# Side-chain swaps in a minibinder against a Segatella buccae DUF1573 protein

The target was a DUF1573 domain-containing protein from Segatella buccae.

Target sequence: MIKDENWEWKFIFKEKKKILLHQYKDTITTFFDYYNYTDKVQLIDTIKTSCGCTKVRYPHKPIRVGEKGKIFISIDVTNDSGYFGKTIAVYFHEQKPIMLRVLGKKEYRETRIDN

Starting binder: SLREEFEELLEYAKKNMPGFLDPDHLRMLEGALNDEDMMEAFIEVLKDFREFYEEEEEKEEEEQ

The predicted pose of the binder on its target:
């Protein structure tokens, strides 16, 4: 029985989101694991981010069947206050995009008072 | 419908979670209205944003 390629494609990333509680840093570094357990070689054509503050490192070569790896994310959250959500749209060659997201909250600290 | 669900989630986010949606993010989301695959994908994103926001707000209320 041949499986629907659409459902297999949905499992190429182990995680669709990361949830971070961020308190004291202005740069977040994280990653998403991928594993191509589809029956096709997969190619990432481009990655688009919701914010220029997000830098992404990803494979530019075809991903072989059964290949594992990581997509590395660096986010500058200097200008975020409180909640933030960053979307990373992964565009595969002629296929549905996969939406990765990083969610978090910068904890507000009391104003700097010299006492 | 797909569009109605997407628009409801987007309006919720605009009203309740303005910190999640800077202008560039809003433009990306509004562009999805022209692409059903993107709209479907962003529905899942917006649901995750809402869930995270509501969970964190509930914690803050309990700590007050």
């Amino acid at each position: 029985m041949i499986k629907d390629e659409n459902w297999e494609w949905k499992f190429i990333f182990k995680e669709k989101k990361k949830i971070l509680l961020h308190q004291y840093k202005d740069t977040i570094t994280t990653f998403f694991d991928y594993y191509n357990y589809t029956d096709k070689v997969q190619l990432i054509d481009t990655i688009k981010t919701s914010c220029g503050c997000t830098k992404v490192r990803y494979p530019h070569k075809p991903i072989r069947v059964g290949e594992k790896g990581k997509i590395f994310i660096s986010i500058d959250v200097t200008n975020d206050s409180g909640y933030f959500g960053k979307t990373i749209a992964v565009y595969f060659h002629e296929q549905k995009p996969i939406m990765l997201r990083v969610l978090g909250k910068k904890e507000y600290r009391e104003t700097r008072i010299d006492n | 419908s797909l569009r109605e669900e997407f628009e409801e989630l987007l309006e919720y986010a605009k009203k309740n979670m303005p910190g999640f949606l800077d202008p560039d993010h809003l433009r990306m989301l509004e562009g999805a209205l022209n692409d059903e695959d993107m709209m479907e994908a962003f529905i899942e994103v917006l649901k995750d944003f809402r869930e995270f926001y509501e969970e964190e707000e509930e914690k803050e209320e309990e700590e007050q």

All structures and binding changes described here were computed predictions, not laboratory measurements.

## Trial 1: p.Asp48Ser + p.Glu56Lys

In binder helix 3, Asp48 formed salt bridges with target Lys17 and Arg101, and Glu56 lay against target Tyr83. Predicted affinity decreased, so the starting design remained the incumbent, the best so far. Lys56 still met Tyr83, but Ser48 offered only a hydrogen bond to Arg101. Losing an acid beside this basic patch probably contributed.

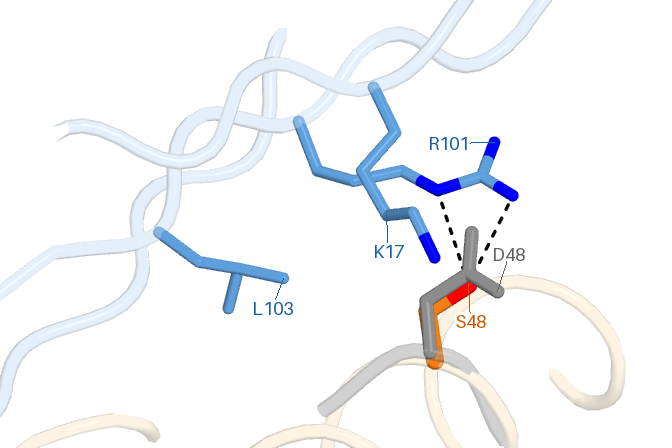
Binder p.Asp48Ser near target Lys17, Arg101 and Leu103, with the old side chain gray, the new one orange and target residues blue. Here and below, any dashes link polar atoms that lie close in one sampled model; the text counts only contacts that most of the models share.

## Trial 2: p.Asp24Glu + p.Arg27Glu

In binder helix 2, Asp24 grazed target Ser50, while Arg27 had no stable partner. Predicted binding was essentially unchanged, and the incumbent stayed. Glu24 reached target Cys51 and hydrogen-bonded to the Gly52 backbone, while Glu27 remained free. The added contacts apparently mattered little.

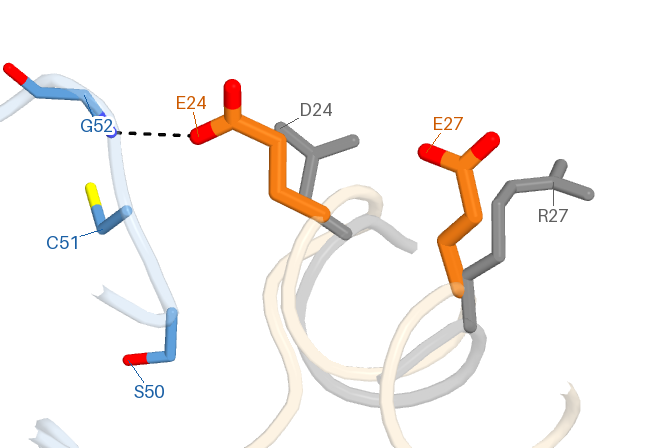
Binder p.Asp24Glu + p.Arg27Glu with target Ser50, Cys51 and Gly52.

## Trial 3: p.Phe42Ile + p.Phe49His

Both phenylalanines projected from binder helix 3 onto the target's strands, Phe42 covering Thr87 and Met99, and Phe49 covering Gly85 and Leu103. The variant ranked far lower and was dropped. It could not be placed reliably on the target, so any explanation is tentative, but both swaps reduced large nonpolar surfaces.

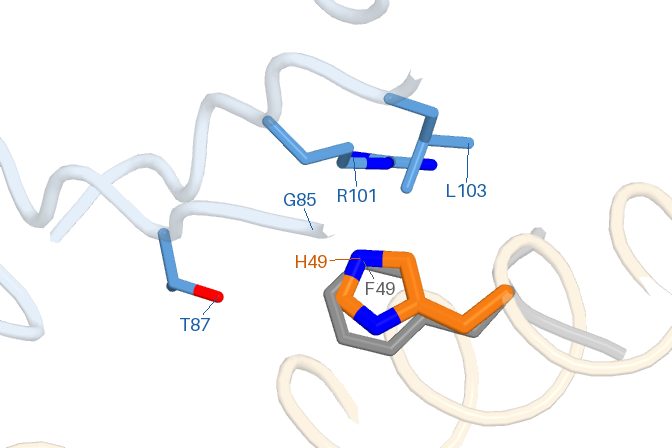
Binder p.Phe49His with target Gly85, Thr87, Arg101 and Leu103.

## Trial 4: p.Asp37Tyr + p.Glu57Ile

Along binder helix 3, Asp37 touched target Lys96, and Glu57 hydrogen-bonded to target Tyr83. Predicted affinity increased, making this the incumbent. Tyr37 lay across target Lys96 and Pro97 and hydrogen-bonded to the proline's backbone, while Ile57 only brushed Tyr83. Binder Asp22 also gained a salt bridge to target Lys86. The ring's broader coverage of the loop plausibly helped, though neither swap was tested alone.

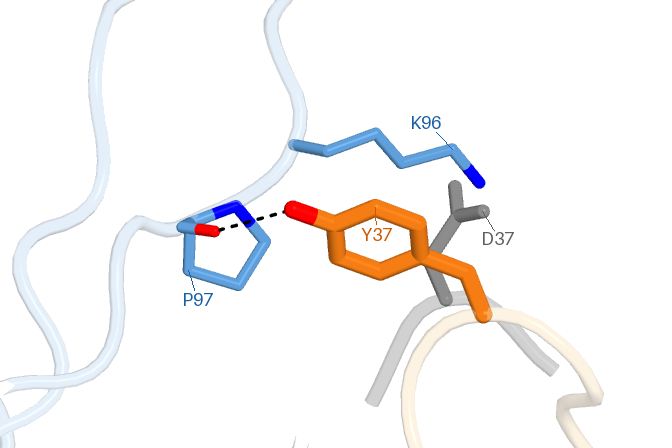
Binder p.Asp37Tyr with target Lys96 and Pro97.

## Trial 5: p.Asp22Thr + p.Phe52Gln

Binder loop residue Asp22 contacted target Cys51 and paired with Lys86. Phe52, in helix 3, nestled among target Ile19, Leu21, Tyr83, Leu103 and Gly104. Predicted binding was far weaker, and the pair was rejected. No trustworthy binding arrangement emerged. A polar amide would be expected to suit that largely hydrophobic site poorly.

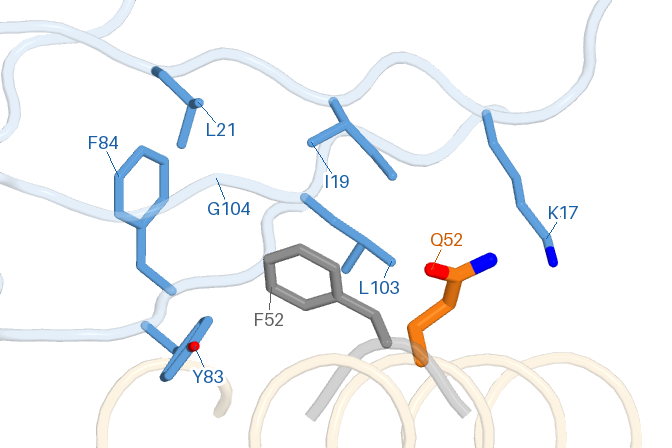
Binder p.Phe52Gln with target Ile19, Leu21, Tyr83 and Leu103.

## Trial 6: p.Ala41Tyr + p.Phe52His

Ala41 of binder helix 3 skimmed target Met99, and Phe52 occupied the hydrophobic site. These swaps were expected to reduce affinity sharply and were discarded. Tyr41 rested on Met99. His52 hydrogen-bonded to the target Gly104 backbone but lost Ile19 and Leu21, suggesting that a smaller, polar ring filled the site inadequately.

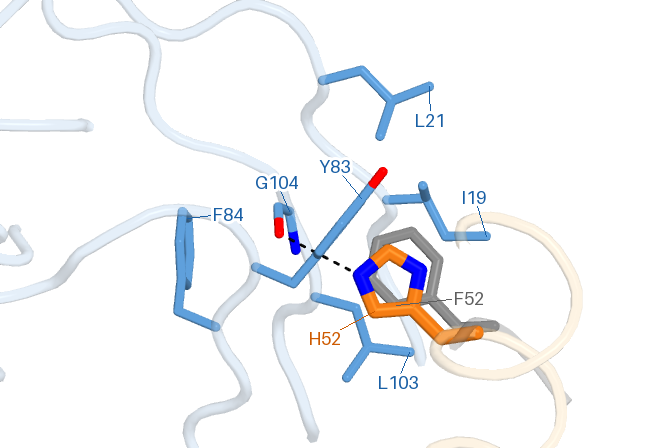
Binder p.Phe52His with target Ile19, Leu21, Tyr83, Leu103 and Gly104.

## Trial 7: p.Asp24Gly + p.His25Glu

In binder helix 2, Asp24 leaned on target Ser50, while His25 contacted and hydrogen-bonded to both Ser50 and Thr87. The pair was predicted to strengthen binding and joined Tyr37 and Ile57 in the new incumbent. Gly24 made little contact, but Glu25 hydrogen-bonded to both residues and to the Thr87 backbone. Binder Phe20 gained a backbone hydrogen bond with target Gly85. A carboxylate accepting bonds from hydroxyl and backbone groups may have seated this region better, perhaps helped by glycine's flexibility.

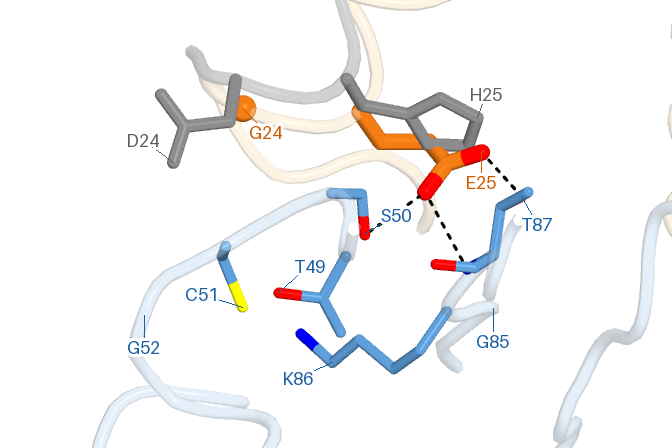
Binder p.Asp24Gly + p.His25Glu with target Ser50, Gly85, Lys86 and Thr87.

## Trial 8: p.Gly19Ser + p.Phe49Met

Binder loop residue Gly19 lightly touched target Tyr83, and Phe49 spanned target Gly85, Arg101 and Leu103. The variant ranked lower and was set aside. Ser19 hydrogen-bonded to the Tyr83 backbone, but Met49 retained only Leu103, and binder Phe20 lost its backbone bond. A flat ring probably covered the space above Gly85 better than a flexible chain.

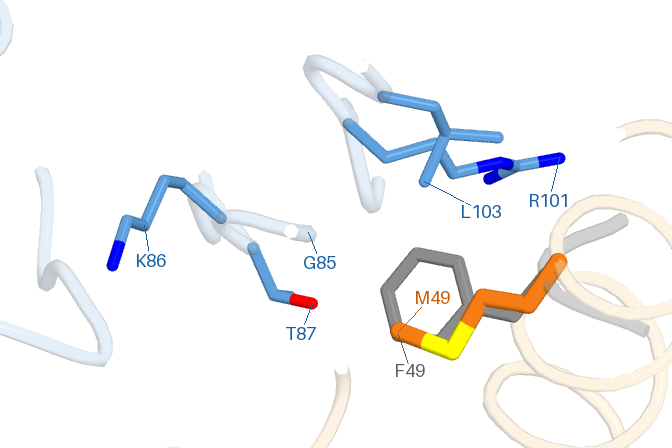
Binder p.Phe49Met with target Gly85, Arg101 and Leu103.

## Trial 9: p.Asp22Gln + p.Glu25Lys

Binder Asp22 paired with target Lys86 while sitting near the like-charged Asp80, and Glu25 bonded to target Ser50 and Thr87. Predicted affinity decreased greatly, leaving the incumbent in place. Both new residues hydrogen-bonded to the target Gly85 backbone, and Lys25 still reached Thr87, but the salt bridge and binder Phe20's backbone bond disappeared. Lysine cannot accept hydrogen bonds through its charged tip, which may explain part of the loss.

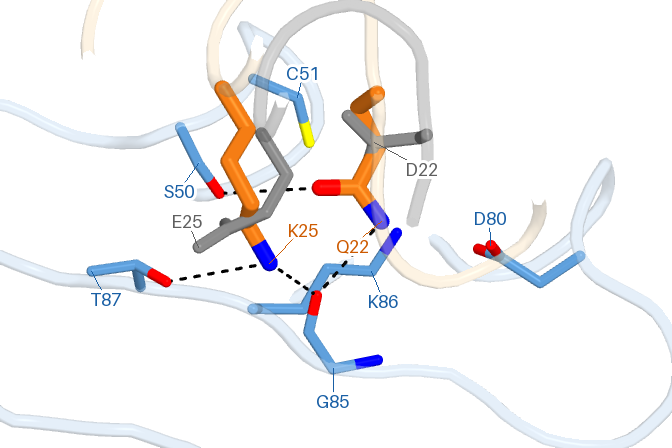
Binder p.Asp22Gln + p.Glu25Lys with target Ser50, Gly85, Lys86 and Thr87.

## Trial 10: p.Gly24Ser + p.Glu25Thr

Binder Gly24 sat at the fringe of target Ser50, next to Glu25 and its bonds to Ser50 and Thr87. Predicted binding was much weaker, so neither swap was kept. Ser24 bonded to the Ser50 backbone, while Thr25 scarcely reached either target residue. Threonine was probably too short to replace glutamate.

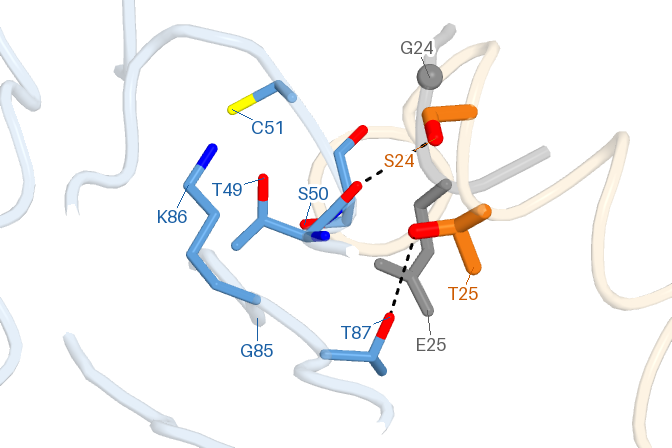
Binder p.Gly24Ser + p.Glu25Thr with target Ser50 and Thr87.

## Trial 11: p.Asp22Arg + p.Asp48Val

Binder Asp22 formed a salt bridge with target Lys86, as Asp48 did with target Lys17 and Arg101. This pair ranked much lower and was abandoned. Arg22 paired with target Asp80 but brought positive charge near Lys86. Val48 touched Lys17 and Arg101 without balancing their charge. As in trial 1, removing the acid at 48 likely carried a cost.

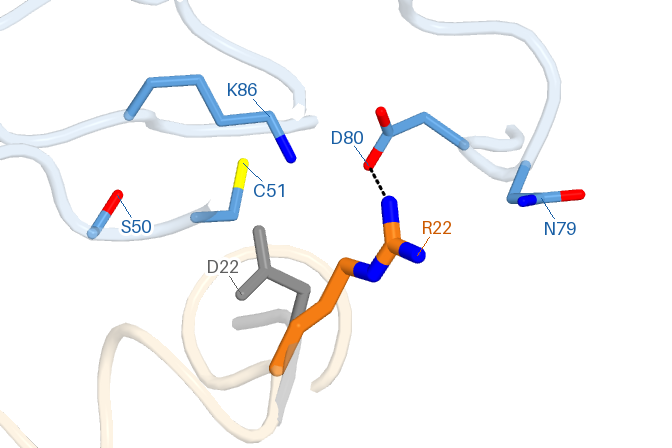
Binder p.Asp22Arg with target Asn79, Asp80 and Lys86.

## Trial 12: p.Phe20Tyr + p.Phe42His

Binder loop residue Phe20 lay along target Tyr83, Phe84 and Gly85, bonded to the Gly85 backbone and reached Leu103. Phe42 covered target Thr87 and Met99. The swaps were predicted to weaken binding substantially, and the incumbent held. Tyr20 lost Leu103 and the backbone bond, while His42 lost Thr87. Added polarity may have disturbed either site.

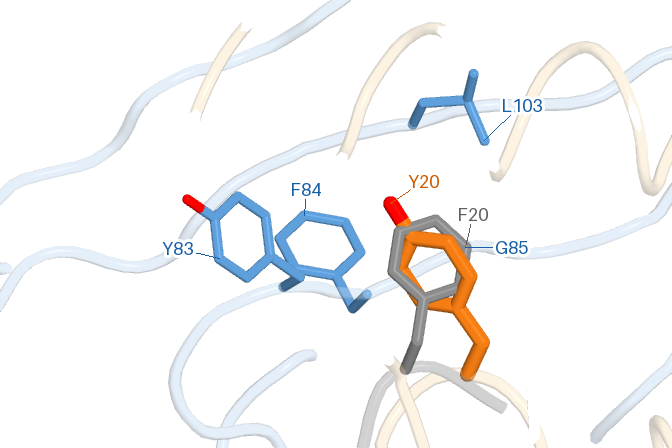
Binder p.Phe20Tyr with target Tyr83, Phe84, Gly85 and Leu103.

## Trial 13: p.Met28Gln + p.Phe52Val

Met28 of binder helix 2 rested on target Thr49, Ser50 and Thr87, and Phe52 filled its hydrophobic site. Predicted affinity decreased steeply, and both swaps were dropped. Gln28 hydrogen-bonded to Thr87 but left Thr49, and Val52 kept only target Ile19. Together with the glutamine and histidine variants, this suggested that position 52 needed bulk as well as hydrophobicity.

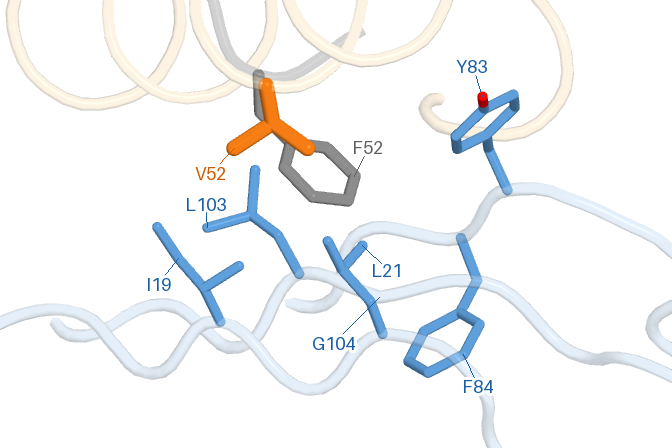
Binder p.Phe52Val with target Ile19, Leu21, Tyr83 and Leu103.

## Trial 14: p.Asp22Thr + p.Glu60Pro

Binder Asp22 paired with target Lys86. Late in helix 3, Glu60 hydrogen-bonded to target Tyr83 and formed a salt bridge with Lys105. The variant ranked far below the incumbent and was rejected. Thr22 merely grazed target Ser50, and Pro60 made no lasting contact. Besides removing charge, proline may have disrupted the helix.

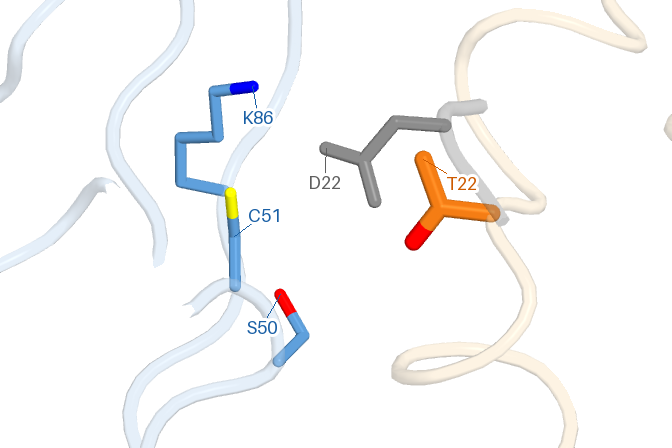
Binder p.Asp22Thr with target Ser50, Cys51 and Lys86.

## Trial 15: p.Asp22Ser + p.Phe49Tyr

Binder Asp22 sat between target Asp80 and Lys86, and Phe49 covered target Gly85, Arg101 and Leu103. Predicted affinity was about the same, and the incumbent was retained. Ser22 had no consistent partner, while Tyr49 preserved the ring's contacts and hydrogen-bonded to target Thr87. Either the Asp22 salt bridge was dispensable or tyrosine offset its loss, so the earlier declines cannot simply be blamed on that bridge.

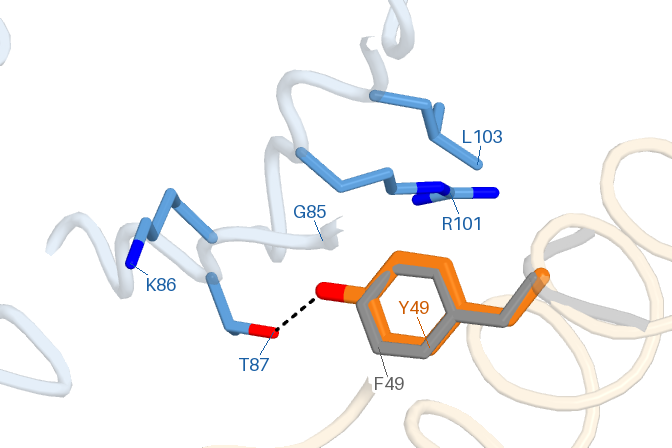
Binder p.Phe49Tyr with target Gly85, Thr87, Arg101 and Leu103.

## Trial 16: p.Val45Ala + p.Glu56Met

In binder helix 3, Val45 pressed against target Arg101, and Glu56 against target Leu21 and Tyr83. The pair was expected to reduce affinity greatly and was not adopted. Met56 kept both partners, whereas Ala45 made only glancing contacts. Binder Phe20, Met28 and Tyr37 also lost interactions, so a gap left by valine may have shifted the wider interface.

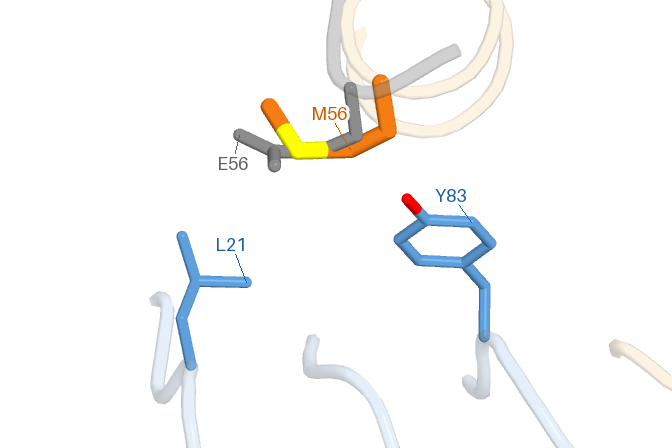
Binder p.Glu56Met with target Leu21 and Tyr83.

## The resulting design

The best design came from trial 7 and carried p.Asp24Gly + p.His25Glu + p.Asp37Tyr + p.Glu57Ile. It ranked far higher than the start, with a confidently predicted interface.

Final binder: SLREEFEELLEYAKKNMPGFLDPGELRMLEGALNDEYMMEAFIEVLKDFREFYEEEIEKEEEEQ

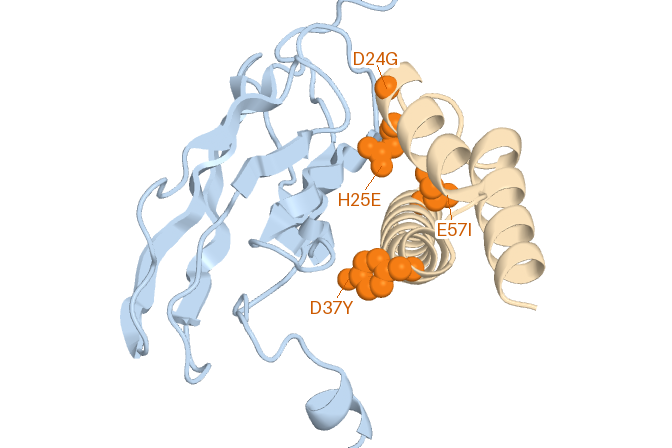
The final complex, with the target pale blue, the binder pale orange and side chains that differ from the start as orange spheres.

## What the predictions favored for this target

Because swaps came in pairs, these preferences are inferences. The predictions favored large aromatic binder residues over the target's strands: Phe52 between Ile19, Leu21, Tyr83 and Leu103, Phe20 along Tyr83 to Gly85, Phe42 over Thr87 and Met99, and phenylalanine or tyrosine at 49 above Gly85. Binder Met28 and Val45 supplied neighboring nonpolar contact, and Tyr37 extended coverage to target Lys96 and Pro97.

Around that core, they favored binder acids: Glu25, beside Gly24, bonding to target Ser50 and Thr87, Asp48 facing Lys17 and Arg101, and Glu60 facing Lys105. The need for binder Asp22 was less certain.

They disfavored variants that shrank the core side chains, replaced its rings with histidine or glutamine, put lysine or threonine at binder position 25, removed the acid at 48 or placed proline in helix 3. New hydrogen bonds often appeared in lower-ranked designs and were, on their own, a poor guide to predicted affinity.